The starting design is an antibody Fv set against an XRE family transcriptional regulator from Bacilli. VH supplies a mostly hydrophobic patch through CDR-H2, while VL supplies most of the polar contacts through CDR-L1 and CDR-L3. All structures and binding effects here are model predictions, so experiments could tell a different story.

Target: MQYKLFALRKEQNMSQSEVASLLGITTKTYGLKERGESPFDSDEMFKLSRLFNRPMDEIFLPRSHRIGDKF

Starting design: VH: QVQLVQSGAEVKKPGSSVKVSCKASGGSFSRYIISWVRQAPGQGLEWMGGIVPLFGTANYAQKFQGRVTITADESTSTAYMELSSLRSEDTAVYYCARPLNPAIPGYFWGQGTLVTVSS VL: DIVMTQSPDSLAVSLGERATINCKSSQSLLDEDEGRDSLAWYQQKPGQPPKLLIYWTSSKLSGVPDRFSGSGSGTDFTLTISSLQAEDVAVYYCQQYYDPPLTFGQGTKVEIK

Modelled complex:
Amino acid sequence: MQYKLFALRKEQNMSQSEVASLLGITTKTYGLKERGESPFDSDEMFKLSRLFNRPMDEIFLPRSHRIGDKF
Amino acid sequence: QVQLVQSGAEVKKPGSSVKVSCKASGGSFSRYIISWVRQAPGQGLEWMGGIVPLFGTANYAQKFQGRVTITADESTSTAYMELSSLRSEDTAVYYCARPLNPAIPGYFWGQGTLVTVSS
Amino acid sequence: DIVMTQSPDSLAVSLGERATINCKSSQSLLDEDEGRDSLAWYQQKPGQPPKLLIYWTSSKLSGVPDRFSGSGSGTDFTLTISSLQAEDVAVYYCQQYYDPPLTFGQGTKVEIK
């Protein structure tokens, strides 16, 4: 789960379909990426950094270790 | 409160190109998709493509890929749509449209630009 | 592409009577995070651009008369005009904004019988 991204999107009252449209990808694909089930590519990360006017580390987390994150 | 004002009607010959402008006012320009939609006489609405001015990149419907170019100029809050290799079936009213704000994702439309392609 | 199909193509209704327009999408329009379907309705009068009436299936834009309502979910949607007025003579379009390319229904012409 990209929790920082999710929070920024909700703060701006944007739907997944709206952000997906801005990135030029499907809503399903965006949902997978926001949930951390698929990575954002560098172009998408650049666009989201510009959209939210935030540096990358305020939007994205490294994809978690499934074992390491579940204590 | 958002207004989209388009350039005037044009008459073109087959094989030529047309470039229609869409000037936005009364709201943020850069963060919204500006879409182009056309309507042939007596026909329905057809989405051609759109641009997010903040990104400077456009997406196109497959039908228009290779013939349409959509651009934006942030300094003038103006989007452009250029359609090349015009044919008689490209005769239509061309609209620009965008969402009002994130809470209202439906489109608000410019007045339309009639483009007539005839020999 | 998501295909949007409206029915009927044209509709004649007496003043003050109910007009019902159906719209069907070729796939679900449900935004799972939002919990709402990405569907809008537009009214277009001759010589005018389309005007937004309804977004998120049932949310009315400010200033849209109470006689207009939207309903449905998933793939099946309805626009209802509960008591048709003379100024409601227009073509009505449904539109999905779930995935690009954004697509419209073919339109339904509403006339007074």

Numbering runs sequentially along each chain, without an antibody scheme. VH Val52, Leu54 and Phe55 cover target Leu22, Lys47 and Arg50. VL Asp31 and Ser38 hydrogen-bond to target Ser17, VL Asp33 forms salt bridges with target Arg9 and Lys10, and CDR-L3 holds target Thr26 and Thr27.

## Round 1: VH Ile33→Thr

This CDR-H1 isoleucine only grazes target Ser21 and Leu22. Predicted binding is essentially unchanged, so the starting design remains the running best. Threonine just reaches Leu22, and there was probably little packing to lose.

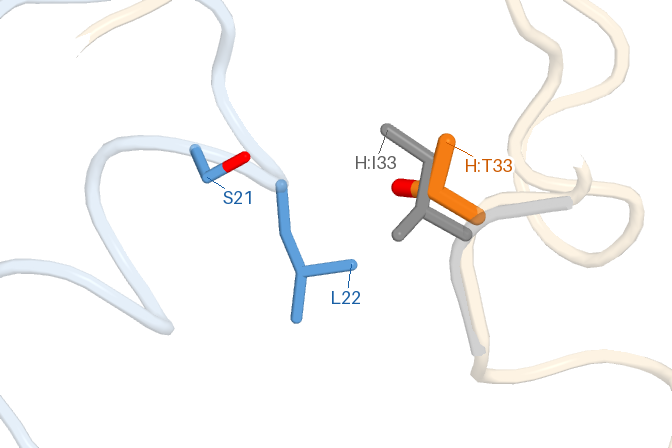
VH Ile33→Thr beside target Ser21 and Leu22, with the old side chain gray, the new one orange and target residues blue. The close-ups each come from a single predicted structure, whose polar contacts are dashed; the text goes by what most predictions agree on, which may be fewer bonds.

## Round 2: VL Tyr98→His

In CDR-L3, Tyr98 rests against target Thr27 and hydrogen-bonds to it through its own backbone. Predicted affinity holds steady, and the replacement is not kept. Histidine makes the same contacts, suggesting that a smaller aromatic ring can do the job.

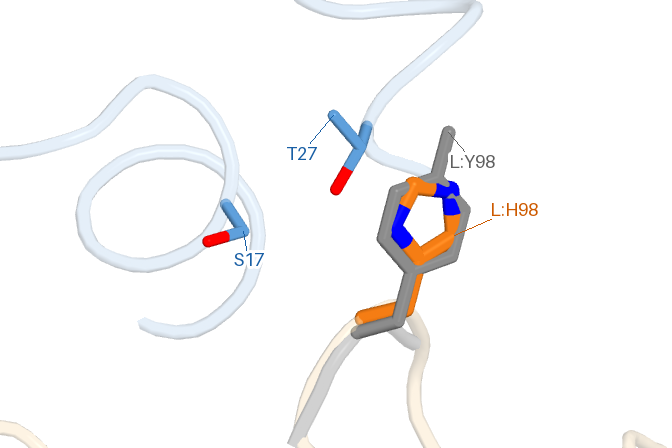
VL Tyr98→His with target Ser17 and Thr27.

## Round 3: VH Val52→Tyr

Val52 sits against target Leu22. The replacement is predicted to impair binding. Tyrosine retains Leu22 and adds packing and a hydrogen bond with target Ser21, but the bonds from VH Arg31 to target Gln12 and from VL Asp31 to the target Ser17 side chain disappear. The larger residue may shift how the whole Fv sits.

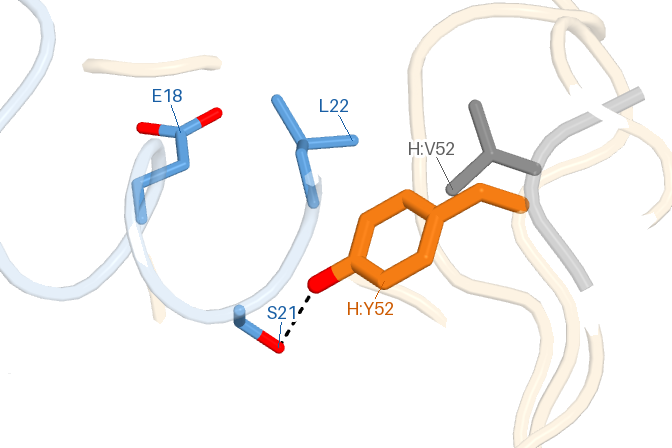
VH Val52→Tyr with target Glu18, Ser21 and Leu22.

## Round 4: VL Tyr98→Glu

An acid replaces the ring lying against target Thr27. Predicted affinity falls, so tyrosine stays. Glutamate preserves the Thr27 contacts, and VL Pro100 even gains one with target Ile25, so the contacts do not explain the drop. A flexible, charged side chain may simply be a poor substitute for a ring here.

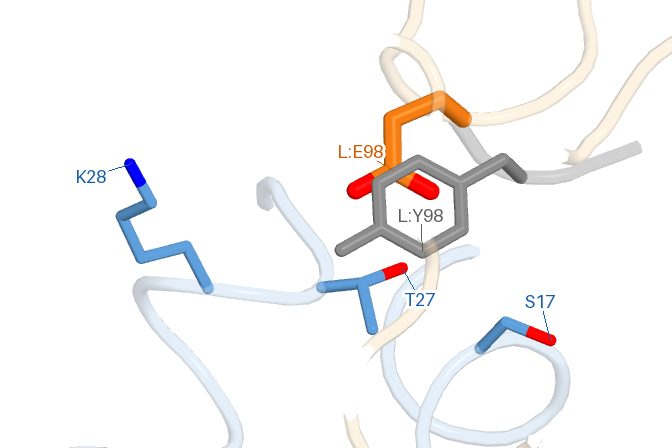
VL Tyr98→Glu with target Ser17, Thr27 and Lys28.

## Round 5: VH Ala103→Pro

Ala103 in CDR-H3 brushes target Asn13. Predicted binding is about the same, and alanine is retained. Proline is equally peripheral, although VH Pro102 now meets Asn13. Target Ser17 loses its hydrogen bonds to VL Asp31 and bonds to the VL Tyr98 backbone instead, so gains and losses may cancel.

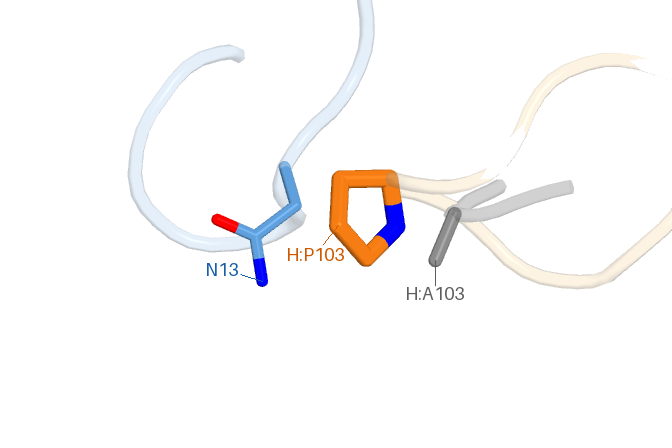
VH Ala103→Pro beside target Asn13.

## Round 6: VL Asp31→Phe

Asp31 hydrogen-bonds to the backbone and side chain of target Ser17. With phenylalanine, predicted binding is far weaker, and the replacement is dropped. The Fv can no longer be placed reliably, leaving no new contacts to read. A bulky ring unable to accept those bonds probably fits this polar spot badly.

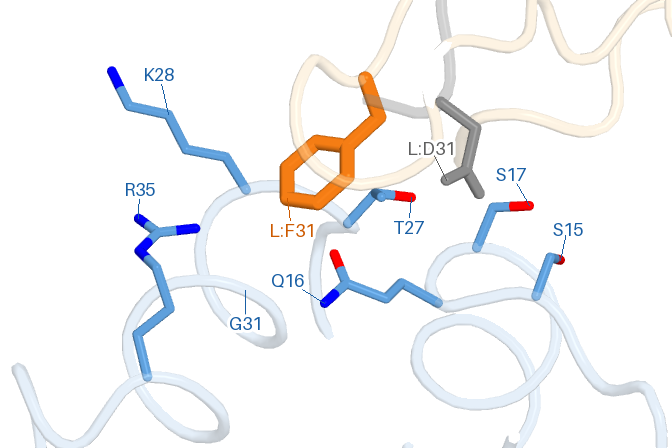
VL Asp31→Phe with nearby target residues, including Ser15, Gln16, Ser17 and Thr27.

## Round 7: VL Asp99→Asn

Asp99 lies against target Thr26 and hydrogen-bonds to the backbone and side chain of target Thr27. The replacement is expected to enhance affinity and gives a new running best. Asparagine makes the same contacts, so they do not account for the gain. One possibility is that a neutral amide costs less to pull out of water than a carboxylate.

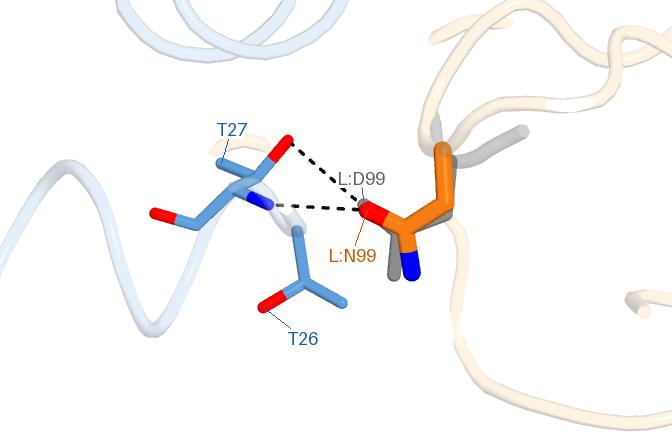
VL Asp99→Asn with target Thr26 and Thr27.

## Round 8: VH Phe55→Glu

The Phe55 ring covers target Leu22 and Lys47. Predicted affinity falls sharply, and no trustworthy bound arrangement emerges. An acid near lysine can look attractive, but the ring probably uses the lysine's hydrocarbon stem and the leucine as one greasy surface, which glutamate would cover poorly.

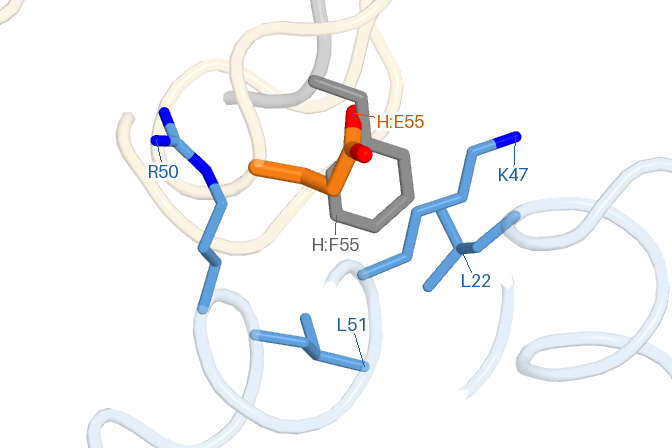
VH Phe55→Glu with target Leu22, Lys47, Arg50 and Leu51.

## Round 9: VL Glu34→Asn

This CDR-L1 glutamate leans on target Ser15. Predicted binding is reduced, so the running best stands. Asparagine hardly reaches Ser15, which suggests that length matters, though the lost charge could also contribute.

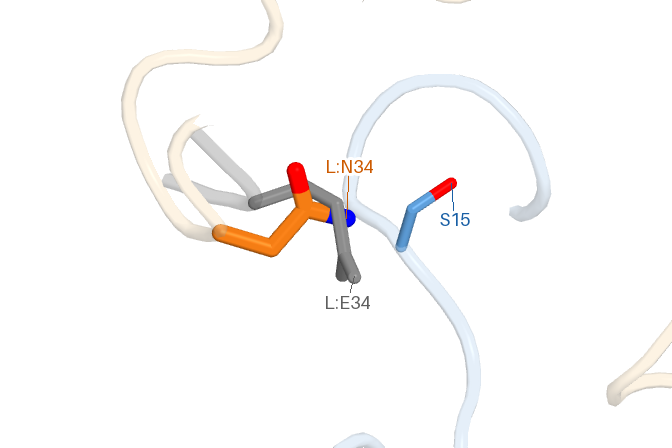
VL Glu34→Asn beside target Ser15.

## Round 10: VL Pro100→Leu

In the running best, Pro100 contacts target Ser21 and Gly24. Leucine is predicted to improve binding and is carried forward with VL Asn99. It packs against Ser21 alone, and VH Arg31 loses a hydrogen bond to the target Leu51 backbone. These contacts offer no clear explanation; perhaps leucine fits the surface better, or removing proline lets CDR-L3 relax.

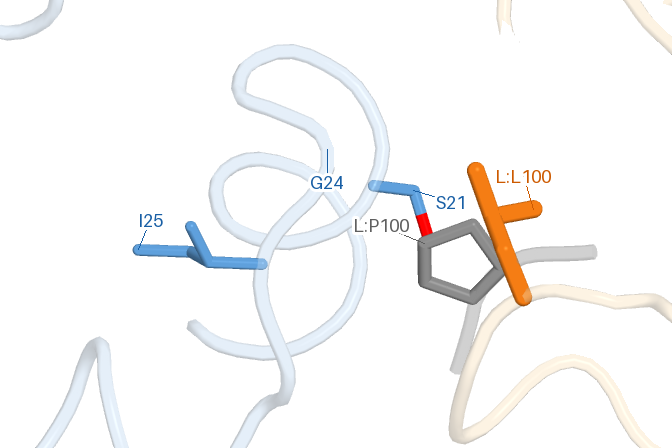
VL Pro100→Leu with target Ser21, Gly24 and Ile25.

## Round 11: VL Tyr98→Thr

A small, branched residue takes the place of the ring against target Thr27. Predicted binding is weaker, and tyrosine remains. The backbone hydrogen bond survives but the packing does not, suggesting that threonine is too short to cover this surface.

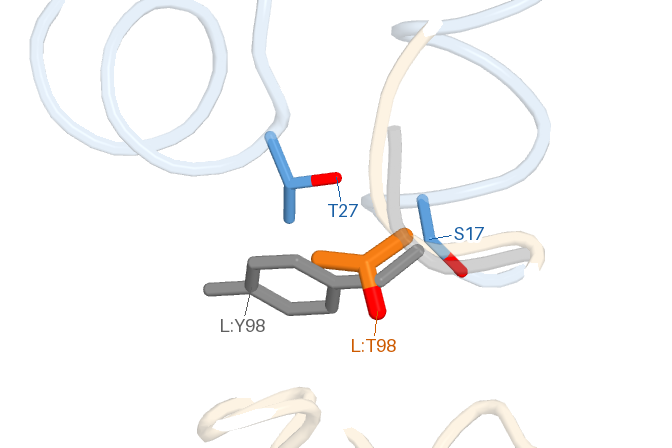
VL Tyr98→Thr with target Ser17 and Thr27.

## Round 12: VL Leu102→Phe

Leu102 in CDR-L3 has no consistent contact with the target. Predicted affinity rises, and phenylalanine joins the running best. The ring reaches target Ser21, and VH Ile33 now settles against that serine too. The extra bulk probably fills a gap where VH and VL meet the target helix.

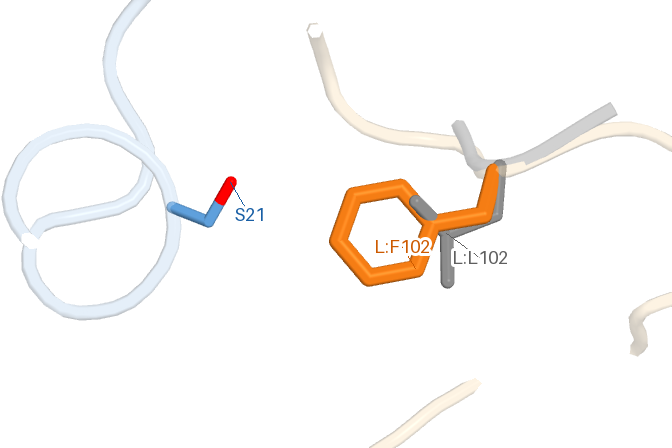
VL Leu102→Phe beside target Ser21.

## Round 13: VH Thr57→Ser

Thr57 in CDR-H2 makes glancing contact with target Lys47. The replacement leaves predicted binding much as it was and is not adopted. Serine makes the same faint contact, so the threonine methyl group appears to add little.

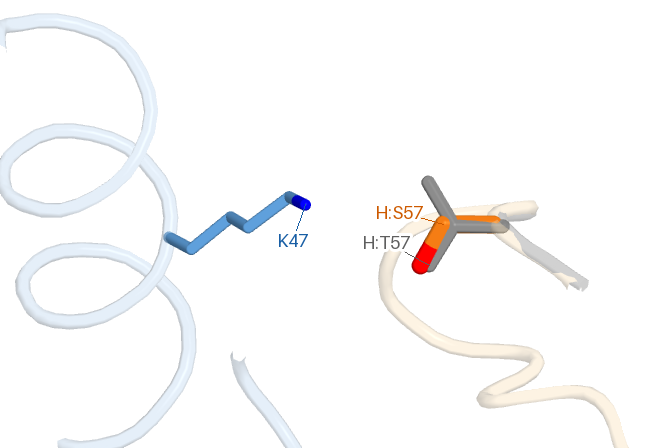
VH Thr57→Ser beside target Lys47.

## Round 14: VH Pro105→Leu

Pro105 in CDR-H3 makes no lasting target contact. Leucine is expected to reduce affinity, so proline stays. The new side chain meets target Glu18, and VH Ile33 gains contact with target Leu22. Crowding a charged group with hydrocarbon, or losing proline's restraint on the loop, may outweigh the added packing.

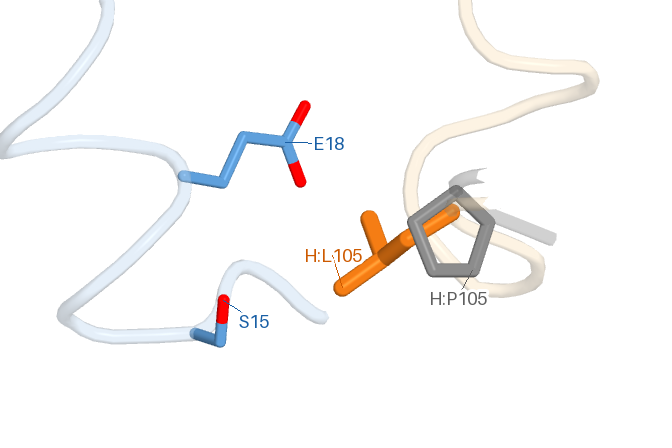
VH Pro105→Leu with target Ser15 and Glu18.

## Round 15: VH Ala103→Gln

A longer, polar side chain replaces the alanine that skims target Asn13. Predicted affinity hardly moves, and the running best is unaltered. Glutamine does pack against Asn13, but the benefit may be offset by the cost of ordering a flexible side chain.

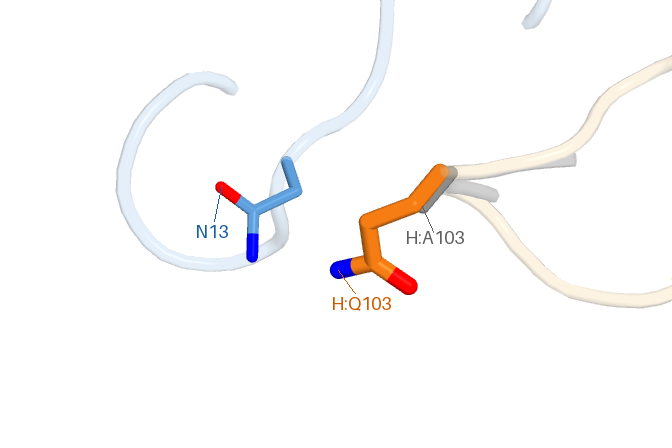
VH Ala103→Gln beside target Asn13.

## Round 16: VL Tyr98→Trp

The ring against target Thr27 is enlarged. This is predicted to impair binding and is not kept. Tryptophan holds the Thr27 contacts and also presses on target Ser17, while VL Asp31 loses its hydrogen bonds to target Gln16 and Ser17. VH Pro102 and VL Glu34 gain packing with target Asn13 and Ser15, respectively, but the larger ring probably crowds the polar site.

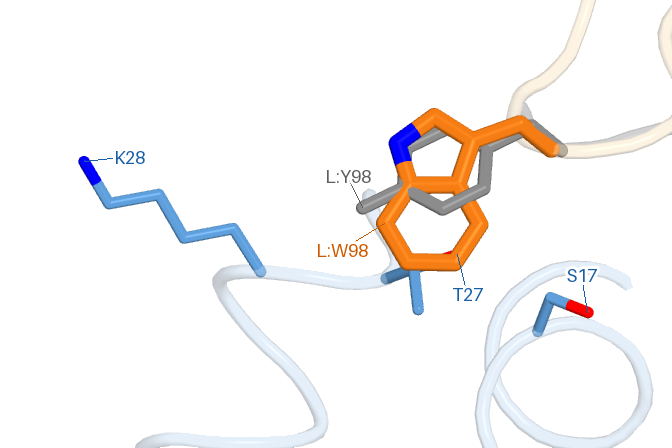
VL Tyr98→Trp with target Ser17, Thr27 and Lys28.

## Round 17: VH Gly56→Gln

Gly56 in CDR-H2 has no regular partner on the target. Predicted binding is effectively unchanged, so glycine is retained. Glutamine finds no partner either and probably faces solvent.

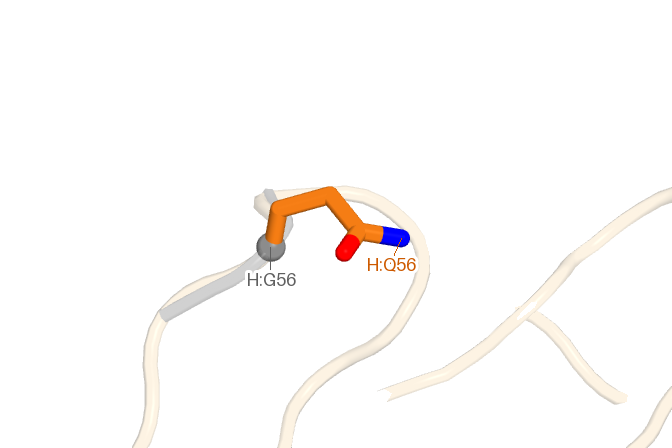
VH Gly56→Gln, with no target residue near enough to be drawn.

## Round 18: VH Ile33→Leu

In the running best, Ile33 rests on target Ser21. Predicted affinity stays about level, and isoleucine is kept. Leucine gives up Ser21 and only grazes target Leu22, suggesting that this position contributes little, as it did with threonine.

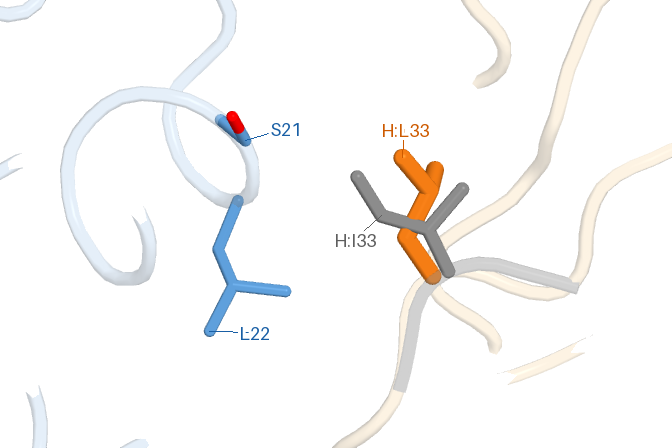
VH Ile33→Leu with target Ser21 and Leu22.

## The final design and what the target wants

The overall best is the round 12 design, VL Asp99→Asn/Pro100→Leu/Leu102→Phe. All three replacements lie in CDR-L3, and predicted binding is far stronger than at the start.

Final design: VH: QVQLVQSGAEVKKPGSSVKVSCKASGGSFSRYIISWVRQAPGQGLEWMGGIVPLFGTANYAQKFQGRVTITADESTSTAYMELSSLRSEDTAVYYCARPLNPAIPGYFWGQGTLVTVSS VL: DIVMTQSPDSLAVSLGERATINCKSSQSLLDEDEGRDSLAWYQQKPGQPPKLLIYWTSSKLSGVPDRFSGSGSGTDFTLTISSLQAEDVAVYYCQQYYNLPFTFGQGTKVEIK

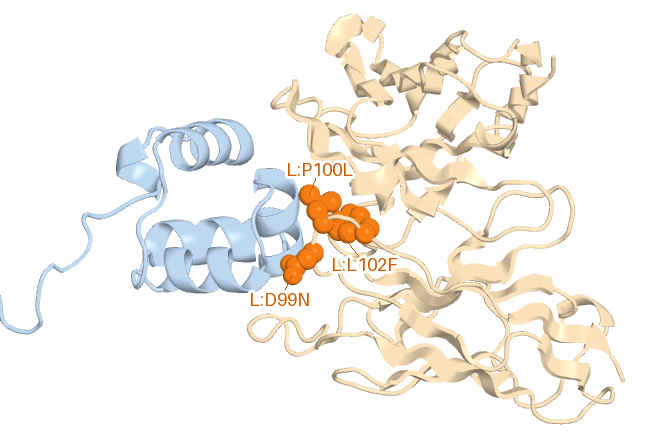
The whole final complex, with the target pale blue, the binder pale orange and side chains that differ from the start as orange spheres.

On VH, the predictions favor hydrophobic cover for target Leu22 and Lys47, with a compact residue at 52 and an aromatic ring at 55. VH Leu54 against target Arg50, and VL Asp33 against target Arg9 and Lys10, are present in both the starting and final interfaces, though neither was varied.

On VL, they favor a small hydrogen-bond acceptor at 31 for target Ser17, and glutamate over asparagine at 34. Target Thr26 and Thr27 are best served by a single aromatic ring at VL 98 and a neutral amide at VL 99. Around target Ser21, the preference is for substantial hydrophobic side chains, leucine at VL 100 and phenylalanine at VL 102.

The predictions argue against an acid at VH 55, large rings at VL 31 or VH 52, leucine in place of VH Pro105, and an acidic, short or oversized residue at VL 98. The replacements tried at VH 33, 56, 57 and 103 make little difference. An added contact is not enough on this target: the favored design adds packing around target Ser21 while keeping the hydrophobic patch and the hydrogen bonds to target Ser17 and Thr27 in place.